Researcher: The target is an SHS2 domain-containing protein from Haloferacales, possibly a single domain of it.

Target sequence: MTGSDLDAAAARRRLLGTHRETVMEVLACGEAVAEGFETTVGGDPATRESRVLRTDLRTVLDRAGLLEALATLLPDLVAAAGGRLRATPVAAPPYVAVTATGPVLRATLTEARLVIRIETYDVVDGAFCWRDPTPEEAVFVRLR

Starting binder: EEEEEEEEEEEEEELLKLAQENLDKFIDFIVKKLKKRREMRAKSGNRREYYEEWRKTLLEGLEEAKQNYKEYRKLTREL

A model of the two together, with the target as the first chain:
């Protein structure tokens, strides 16, 4: 028995299907940034400089038009989950933010908050590592 | 004394400018590759095999651009 009409899995499927290209471009940008990481962990490119990574990843994604693209697709993800945004999202907090592990989309709905992550980097031993994730491995959608 | 402080400020400004120039070159390369992919997609459709081929060409072409990013990171640590 489900306690909610909202469907996070539907939003995830929509992102990985209709909007798969955007996810792939985000991951390609993350891979490009990882080419400049200062060390490796388990053979994977890694950095311990989280503030620099967050700033650099944000700048790359922004200049590439991907933060705007993510903001633009957010209403479609909300609709796929069965909800509706009250306002047109912009490519900035609270709708779109960039953490050291990747971009995060947020939508505040009537009974819940939809949180969507594109986990570009893993955290291993305090380092942010590029581990060549597939879109399926990178995309997480939760209701809170 | 005052001249030394001005020289240090000018040197810091030059390092910041050089760091930004290197970051810009790196980002410009990425943006150009994404723009080209999006143009090809518009002409040829959204085929997965085009994306994988494009990703390969992006990574193969990154050698010069990644040196710009590495230089940016190095300069930033020095500041």
């Amino acid at each position: 028995m489900t306690g909610s009409d909202l469907d996070a899995a539907a939003a995830r499927r929509r992102l990985l299907g209709t909007h798969r290209e955007t996810v792939m471009e985000v991951l390609a940008c993350g891979e490009a940034v990882a080419e400049g990481f200062e060390t490796t962990v388990g053979g994977d490119p890694a950095t311990r400089e989280s503030r620099v990574l967050r700033t650099d990843l944000r700048t790359v994604l922004d200049r590439a038009g991907l933060l705007e693209a993510l903001a633009t697709l957010l209403p479609d993800l909300v609709a796929a989950a069965g909800g509706r945004l009250r306002a047109t999202p912009v490519a900035a907090p609270p709708y779109v933010a960039v953490t050291a592990t990747g971009p995060v989309l947020r939508a505040t709905l009537t009974e819940a908050r939809l949180v969507i992550r594109i986990e570009t980097y893993d955290v291993v031993d305090g380092a942010f590592c590029w581990r060549d994730p597939t879109p399926e491995e990178a995309v997480f959608v939760r209701l809170r | 004394e005052e001249e030394e402080e001005e020289e240090e400020e000018e040197e810091e400004e030059e390092l910041l400018k050089l760091a930004q120039e290197n970051l810009d070159k790196f980002i410009d390369f990425i943006v150009k590759k994404l723009k080209k992919r999006r143009e090809m997609r518009a002409k040829s459709g959204n085929r997965r095999e085009y994306y994988e081929e494009w990703r390969k060409t992006l990574l193969e072409g990154l050698e010069e651009a990644k040196q710009n990013y590495k230089e940016y990171r190095k300069l930033t640590r020095e500041l």

Modeller: Every structure and every change in binding here is a computational prediction, unconfirmed by measurement.

Researcher: What does R55→H/L62→N do to the binder? R55 forms salt bridges with the target's E31 and D132, and L62, in a loop, lies against its A32 and E35.

Modeller: The mutant ranks better and becomes the best design so far. Neither new residue keeps a lasting hold on the target, but the binder's L59 now reaches target E35. The loop may settle more comfortably, though the contacts don't really explain the gain.

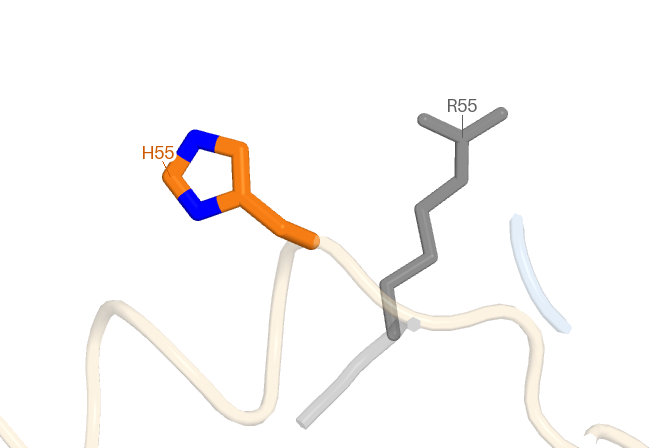
R55→H, with the old binder laid onto the new pose and the old side chain gray, the new one orange and blue reserved for target residues, none close enough to draw. In every panel, a dashed line is a polar contact in that particular model; the text counts only contacts that most of the models share.

Researcher: Building on that, what about F26→L/I27→V/T57→K? In the binder's first helix, F26 covers target A32 and V33, while I27 meets T59, V60 and R63. Loop residue T57 touches target E31.

Modeller: It ranks far worse. L26 and K57 fall out of contact, V27 misses target T59, and the binder's K66 loses its salt bridge to E35. Smaller side chains probably leave the hydrophobic patch underfilled.

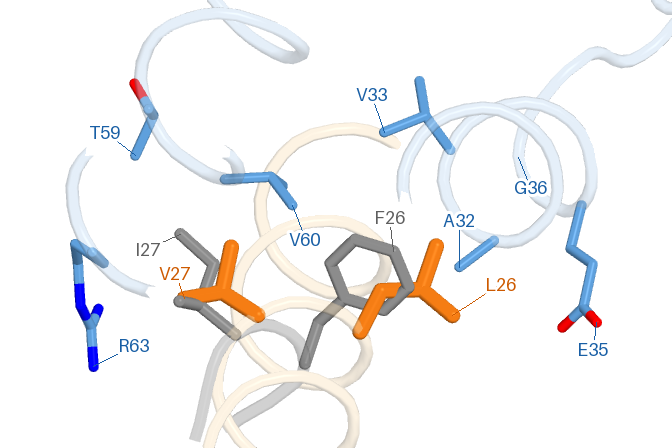
F26→L and I27→V, with target A32, V33, T59, V60 and R63.

Researcher: And D24→N/I27→V/H55→R? D24 pairs with target R63, I27 sits beside that same arginine, and H55 makes no regular contact.

Modeller: This one ranks worse. Neutral N24 only grazes R63, and V27 again misses T59. R55 recovers its salt bridges and touches target A28, which apparently fails to offset the losses around R63.

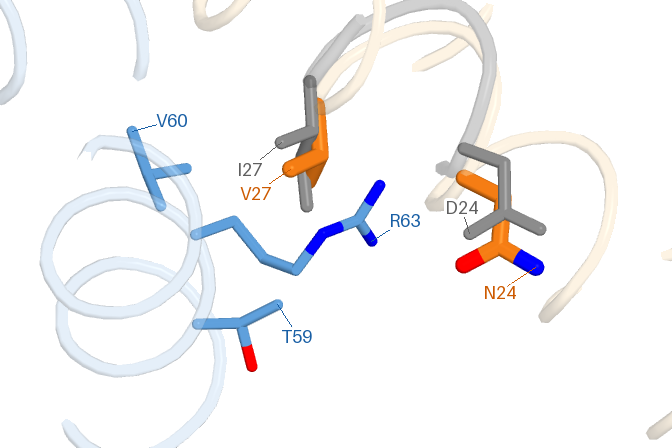
D24→N and I27→V, with target T59, V60 and R63.

Researcher: Suppose I27→V comes with L59→Y/R77→T. Besides I27's contacts, that involves loop residue L59, against target A32 and E35, and R77 in the third helix, paired with target E49.

Modeller: The combination ranks far worse. V27 keeps only V60 and R63, while Y59 and T57's neighbouring loop offer no replacement for the leucine's contacts. Tyrosine may fit that spot poorly, and T77, short and uncharged, loses touch with E49.

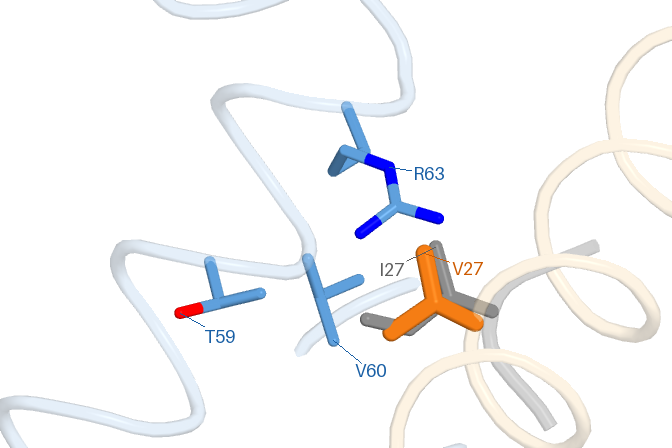
I27→V, with target T59, V60 and R63.

Researcher: How does I30→V/L59→E/R73→M fare? I30 rests on target A32 and V60, and L59 on A32 and E35. R73 bridges to target E38 and E49, hydrogen-bonds to T47 and touches V52.

Modeller: Far worse, with no reliable placement of the binder. Methionine cannot reproduce arginine's polar network, and E59 would bring negative charge near target E35. Either could be responsible.

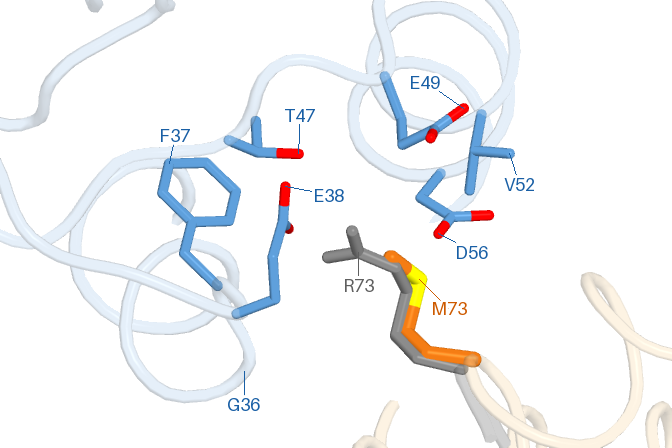
R73→M, with target E38, T47, E49 and V52.

Researcher: What about F26→I/L34→F in the first helix? F26 lies over target A32 and V33, and L34 against E25.

Modeller: That ranks far worse, and the binding mode is uncertain. Both positions stay hydrophobic, so shape presumably matters: isoleucine lacks the broad ring, and phenylalanine may crowd the leucine's space.

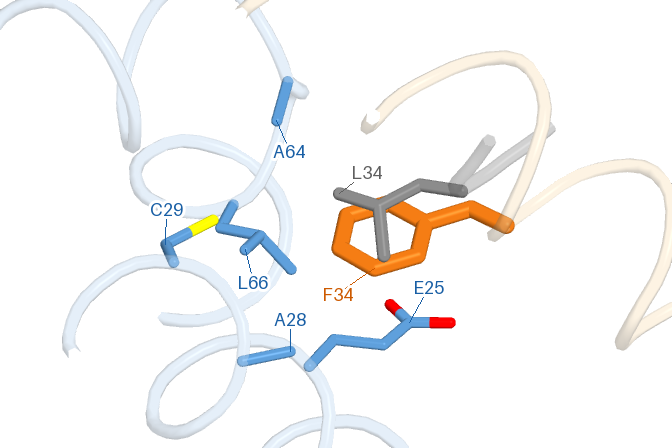
L34→F, with target E25, A28, C29, A64 and L66.

Researcher: Take L34→M/T57→V, where L34 touches target E25 and T57 touches E31.

Modeller: The ranking is far worse. M34 keeps E25 and even adds target C29, while V57 loses contact. Threonine's hydroxyl may help shape the loop, but the contacts hardly account for so large a drop.

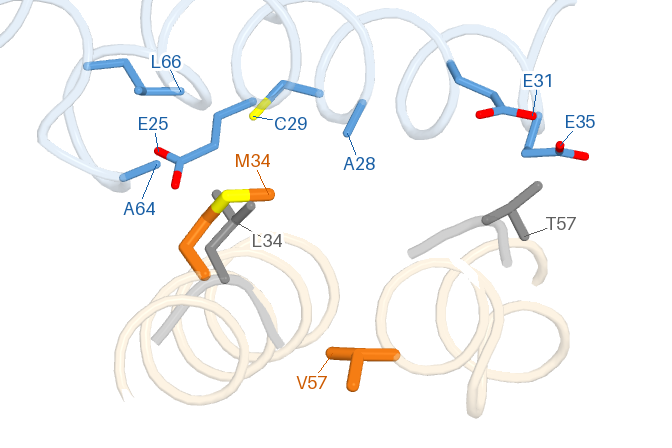
L34→M and T57→V, with target E25, C29 and E31.

Researcher: In the third helix, what does Y69→R/R77→L do? Y69 lies along target V33, G36 and D56 and hydrogen-bonds to D56. R77 pairs with E49.

Modeller: It ranks far worse, leaving no dependable pose. Arginine could in principle pair with D56, but probably cannot replace the ring's flat packing, and leucine gives up the charge facing E49.

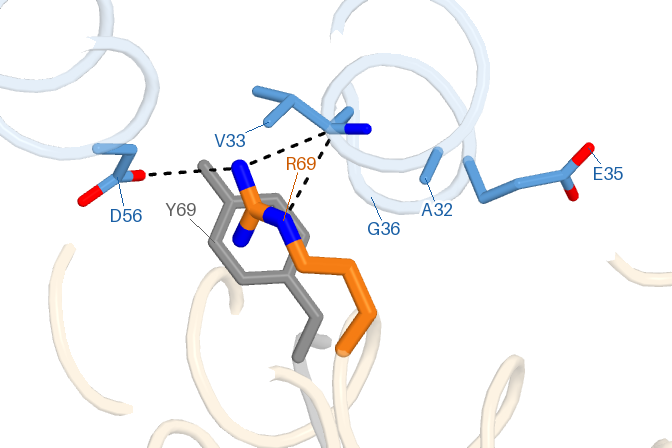
Y69→R, with target V33, G36 and D56.

Researcher: And I30→A/Y69→F? The isoleucine contacts target A32 and V60, and the tyrosine supplies that hydrogen bond to D56.

Modeller: This also ranks far worse, and the binder's position is unresolved. Alanine would leave a gap, and phenylalanine lacks the hydroxyl. The two effects can't be separated.

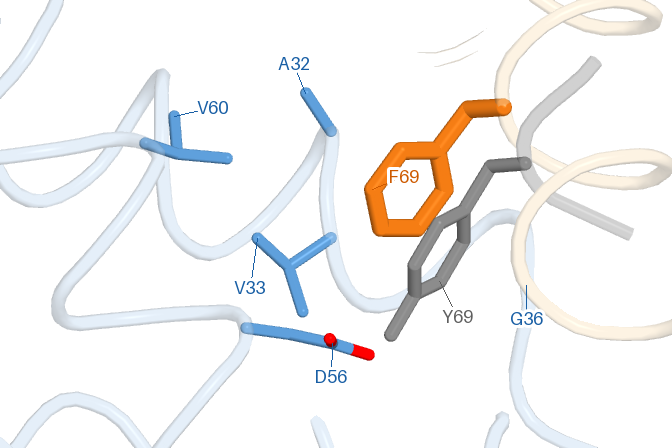
Y69→F, with target V33, G36 and D56.

Researcher: What happens with I30→F/L34→P/L59→F? I30 and L59 both touch target A32, and L34 meets E25.

Modeller: The mutant ranks far worse, without a trustworthy complex. Proline likely disrupts the first helix, and the added rings may overcrowd the surface around A32.

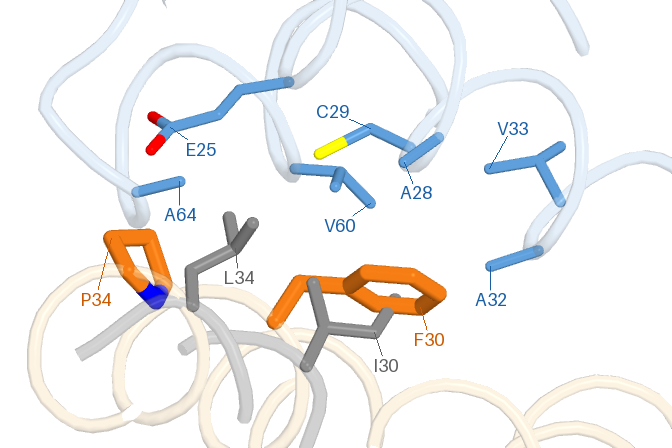
I30→F and L34→P, laid onto the earlier design's pose, with target E25, A32 and V60.

Researcher: How about L15→I/Y72→H/T76→Q? L15 in the first helix and T76 in the third have no regular target partner. Y72 touches and hydrogen-bonds to target D56.

Modeller: It ranks better, so all three substitutions join the best design so far. H72 preserves both interactions with D56, the longer Q76 reaches target V52, and I15 stays off the interface. Extra packing at this edge is a plausible cause, though no substitution is tested alone.

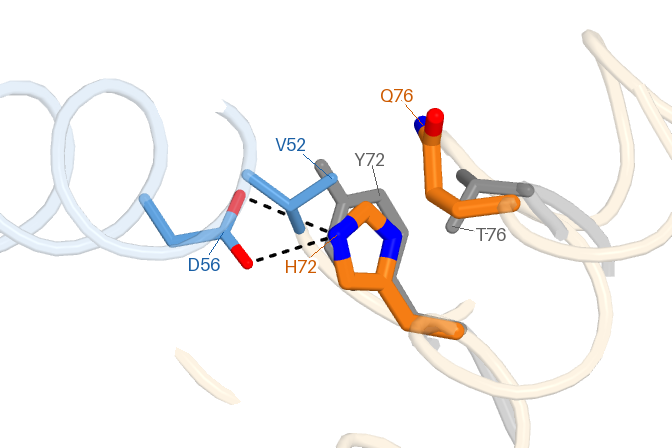
Y72→H and T76→Q, with target V52 and D56.

Researcher: From that design, what does I30→V/N62→M give? I30 sits on target A32 and V60, while N62 has no lasting contact.

Modeller: A far worse ranking. V30 only brushes target C29, A32 and V60, and M62 finds no partner. Binder R37 gains a salt bridge to E21 and K66 leans on E35, but W54 slips off M24 and E25, and R38 loses its packing against E25. That suggests the binder shifts.

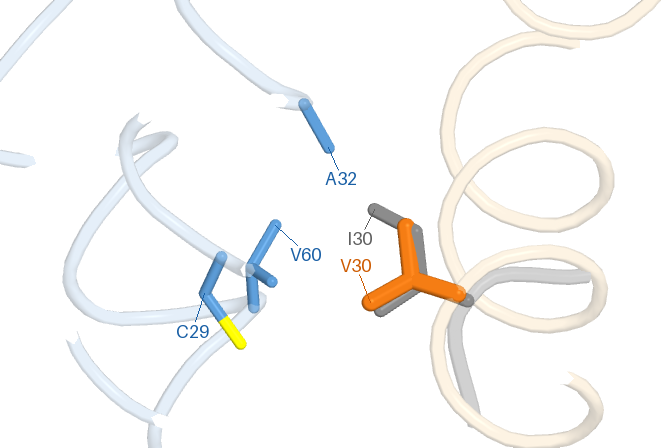
I30→V, with target C29, A32 and V60.

Researcher: Consider V31→A/R38→K/K66→R. In the first helix, V31 touches target R63 and A64, while R38 lies along E25, pairs with it and hydrogen-bonds to A64's backbone. K66, in the third, pairs with target E35.

Modeller: It ranks far worse, and no pose is convincing. The charges are conserved, so lost bulk at 31 or the changed hydrogen-bonding geometry of the basic side chains may be to blame.

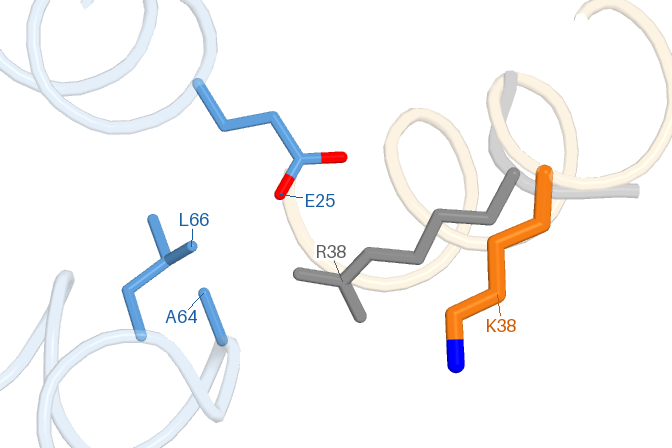
R38→K, with target E25, A64 and L66.

Researcher: What if R38→K comes with R41→N/L58→V? R38 links target E25 and A64, R41 pairs with E21, and loop residue L58 covers A28, C29 and A32.

Modeller: That ranks worse. K38 keeps the salt bridge but loses the packing and backbone bond, N41 scarcely reaches E21, and V58 loses contact. Binder I30 also leaves V60, and W54 leaves M24 and E25. The shorter side chains seem to loosen the fit.

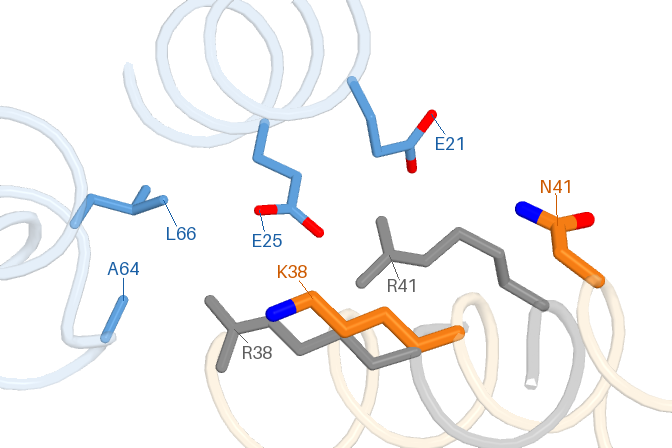
R38→K and R41→N, with target E21, E25 and A64.

Researcher: And R41→M/H55→R? R41 lies against target E21 in a salt bridge, and H55 has no regular partner.

Modeller: The two designs rank about the same, so the best design so far stays. M41 just skims E21, and R55 forms no lasting contact this time. The E21 salt bridge looks dispensable.

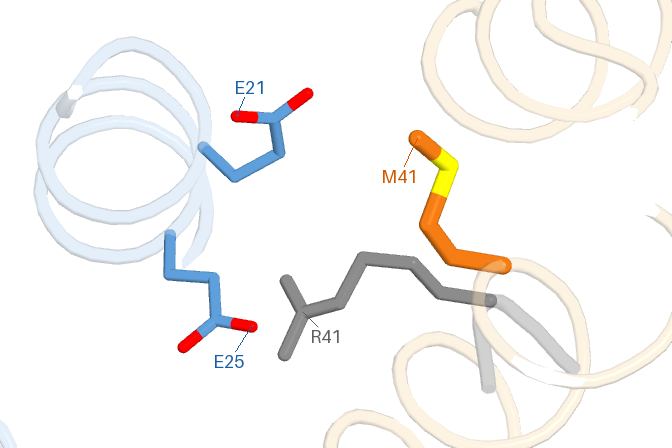
R41→M, with target E21 and E25.

Researcher: What about D28→G/R41→Q/K66→P? These binder residues form salt bridges with target R63, E21 and E35, respectively.

Modeller: The ranking is essentially unchanged, and the mutant isn't kept. G28 loses contact, P66 hardly meets E35, and Q41 touches and hydrogen-bonds to E21. Those charge pairs probably add little, although tolerating glycine and proline in helices is surprising.

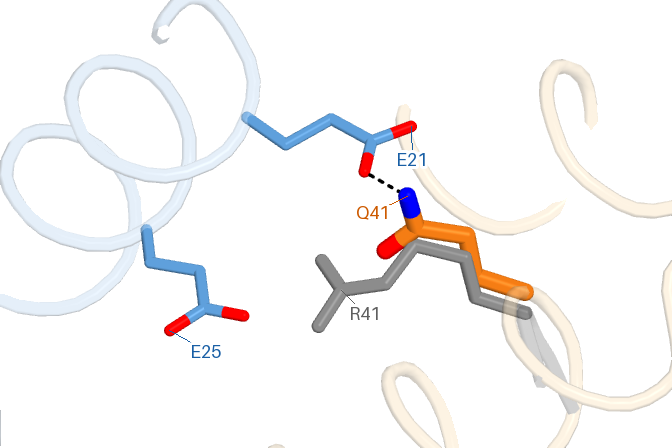
R41→Q, with target E21 and E25.

Researcher: How does I30→V/R48→E compare? I30 contacts target A32 and V60, and R48, in the second helix, has no consistent contact.

Modeller: It ranks about level and isn't adopted. V30 again only brushes C29, A32 and V60, and E48 stays clear of the target. Valine can thus be tolerated here, which points to N62→M in the earlier pair, unless R48→E is compensating.

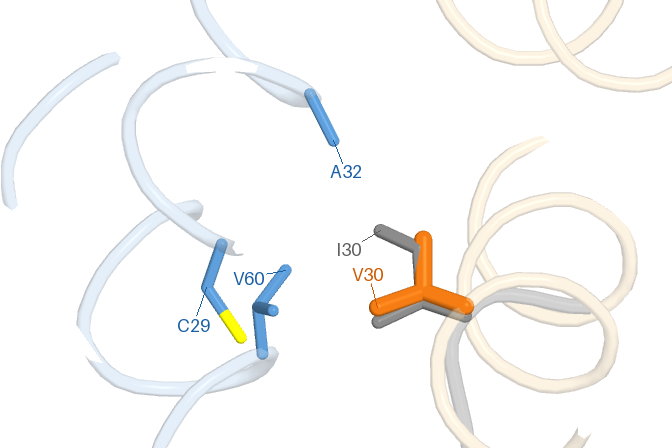
I30→V, with target C29, A32 and V60.

Researcher: And F26→V/L34→R? F26 covers target A32 and V33, and L34 adjoins E25.

Modeller: This ranks far worse, with no credible placement. Valine would cover much less than the ring. Arginine might seem to suit E25, but could bury a charge near the target's C29 and L66.

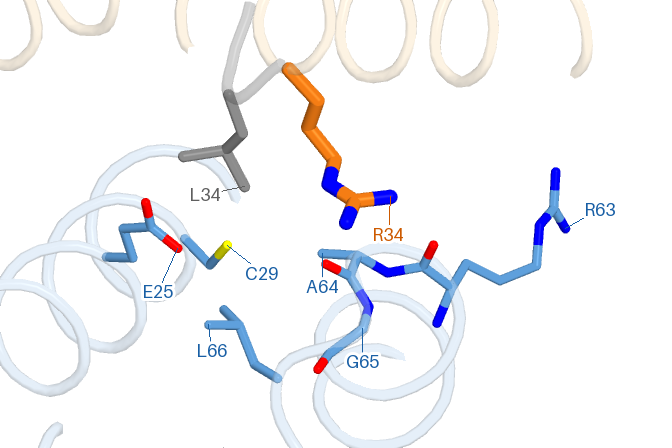
L34→R, laid onto the earlier design's pose, with target E25, C29, A64 and L66.

Researcher: Which design comes out on top?

Modeller: The one carrying L15→I/R55→H/L62→N/Y72→H/T76→Q. It ranks far better than the start, and its predicted interface is confident.

Final binder: EEEEEEEEEEEEEEILKLAQENLDKFIDFIVKKLKKRREMRAKSGNRREYYEEWHKTLLEGNEEAKQNYKEHRKLQREL

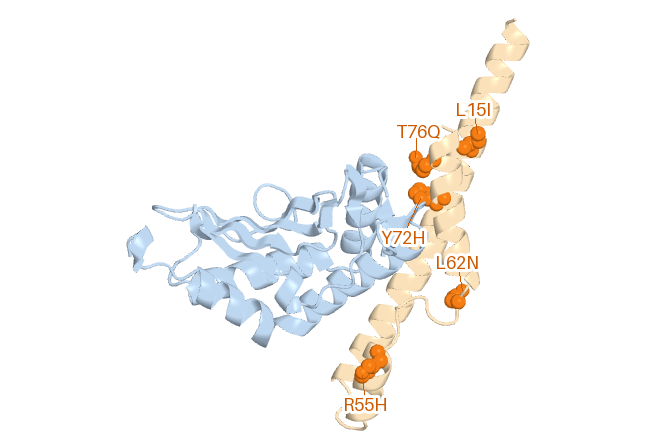
The whole final complex, with the target pale blue, the binder pale orange and side chains that differ from the start as orange spheres.

Researcher: What does this target want from a binder?

Modeller: The predictions favor closely fitted hydrophobic side chains over the target's A28, C29, A32, V33 and V60, with polar partners around them. Since substitutions always come in groups, each position's role is an inference.

On the binder, that means an aromatic F26, aliphatic I27, V31, L34, L58 and L59, and isoleucine or perhaps valine at 30. W54 lies across target M24, E25 and A28, and T57 touches E31. Binder Y69 and H72 offer hydrogen-bonding rings to target D56, while Q76 reaches V52. Arginines suit the acidic sites, with R38 at target E25, R73 at E38 and E49, and R77 at E49. An acidic D24 complements target R63.

The salt bridges from binder positions 28, 41 and 66 appear optional. The predictions argue against shrinking or reshaping the central hydrophobic residues, putting proline or charge at 34, adding rings or an acid at 59, placing methionine at 62, and removing the positive charges facing target E38 and E49.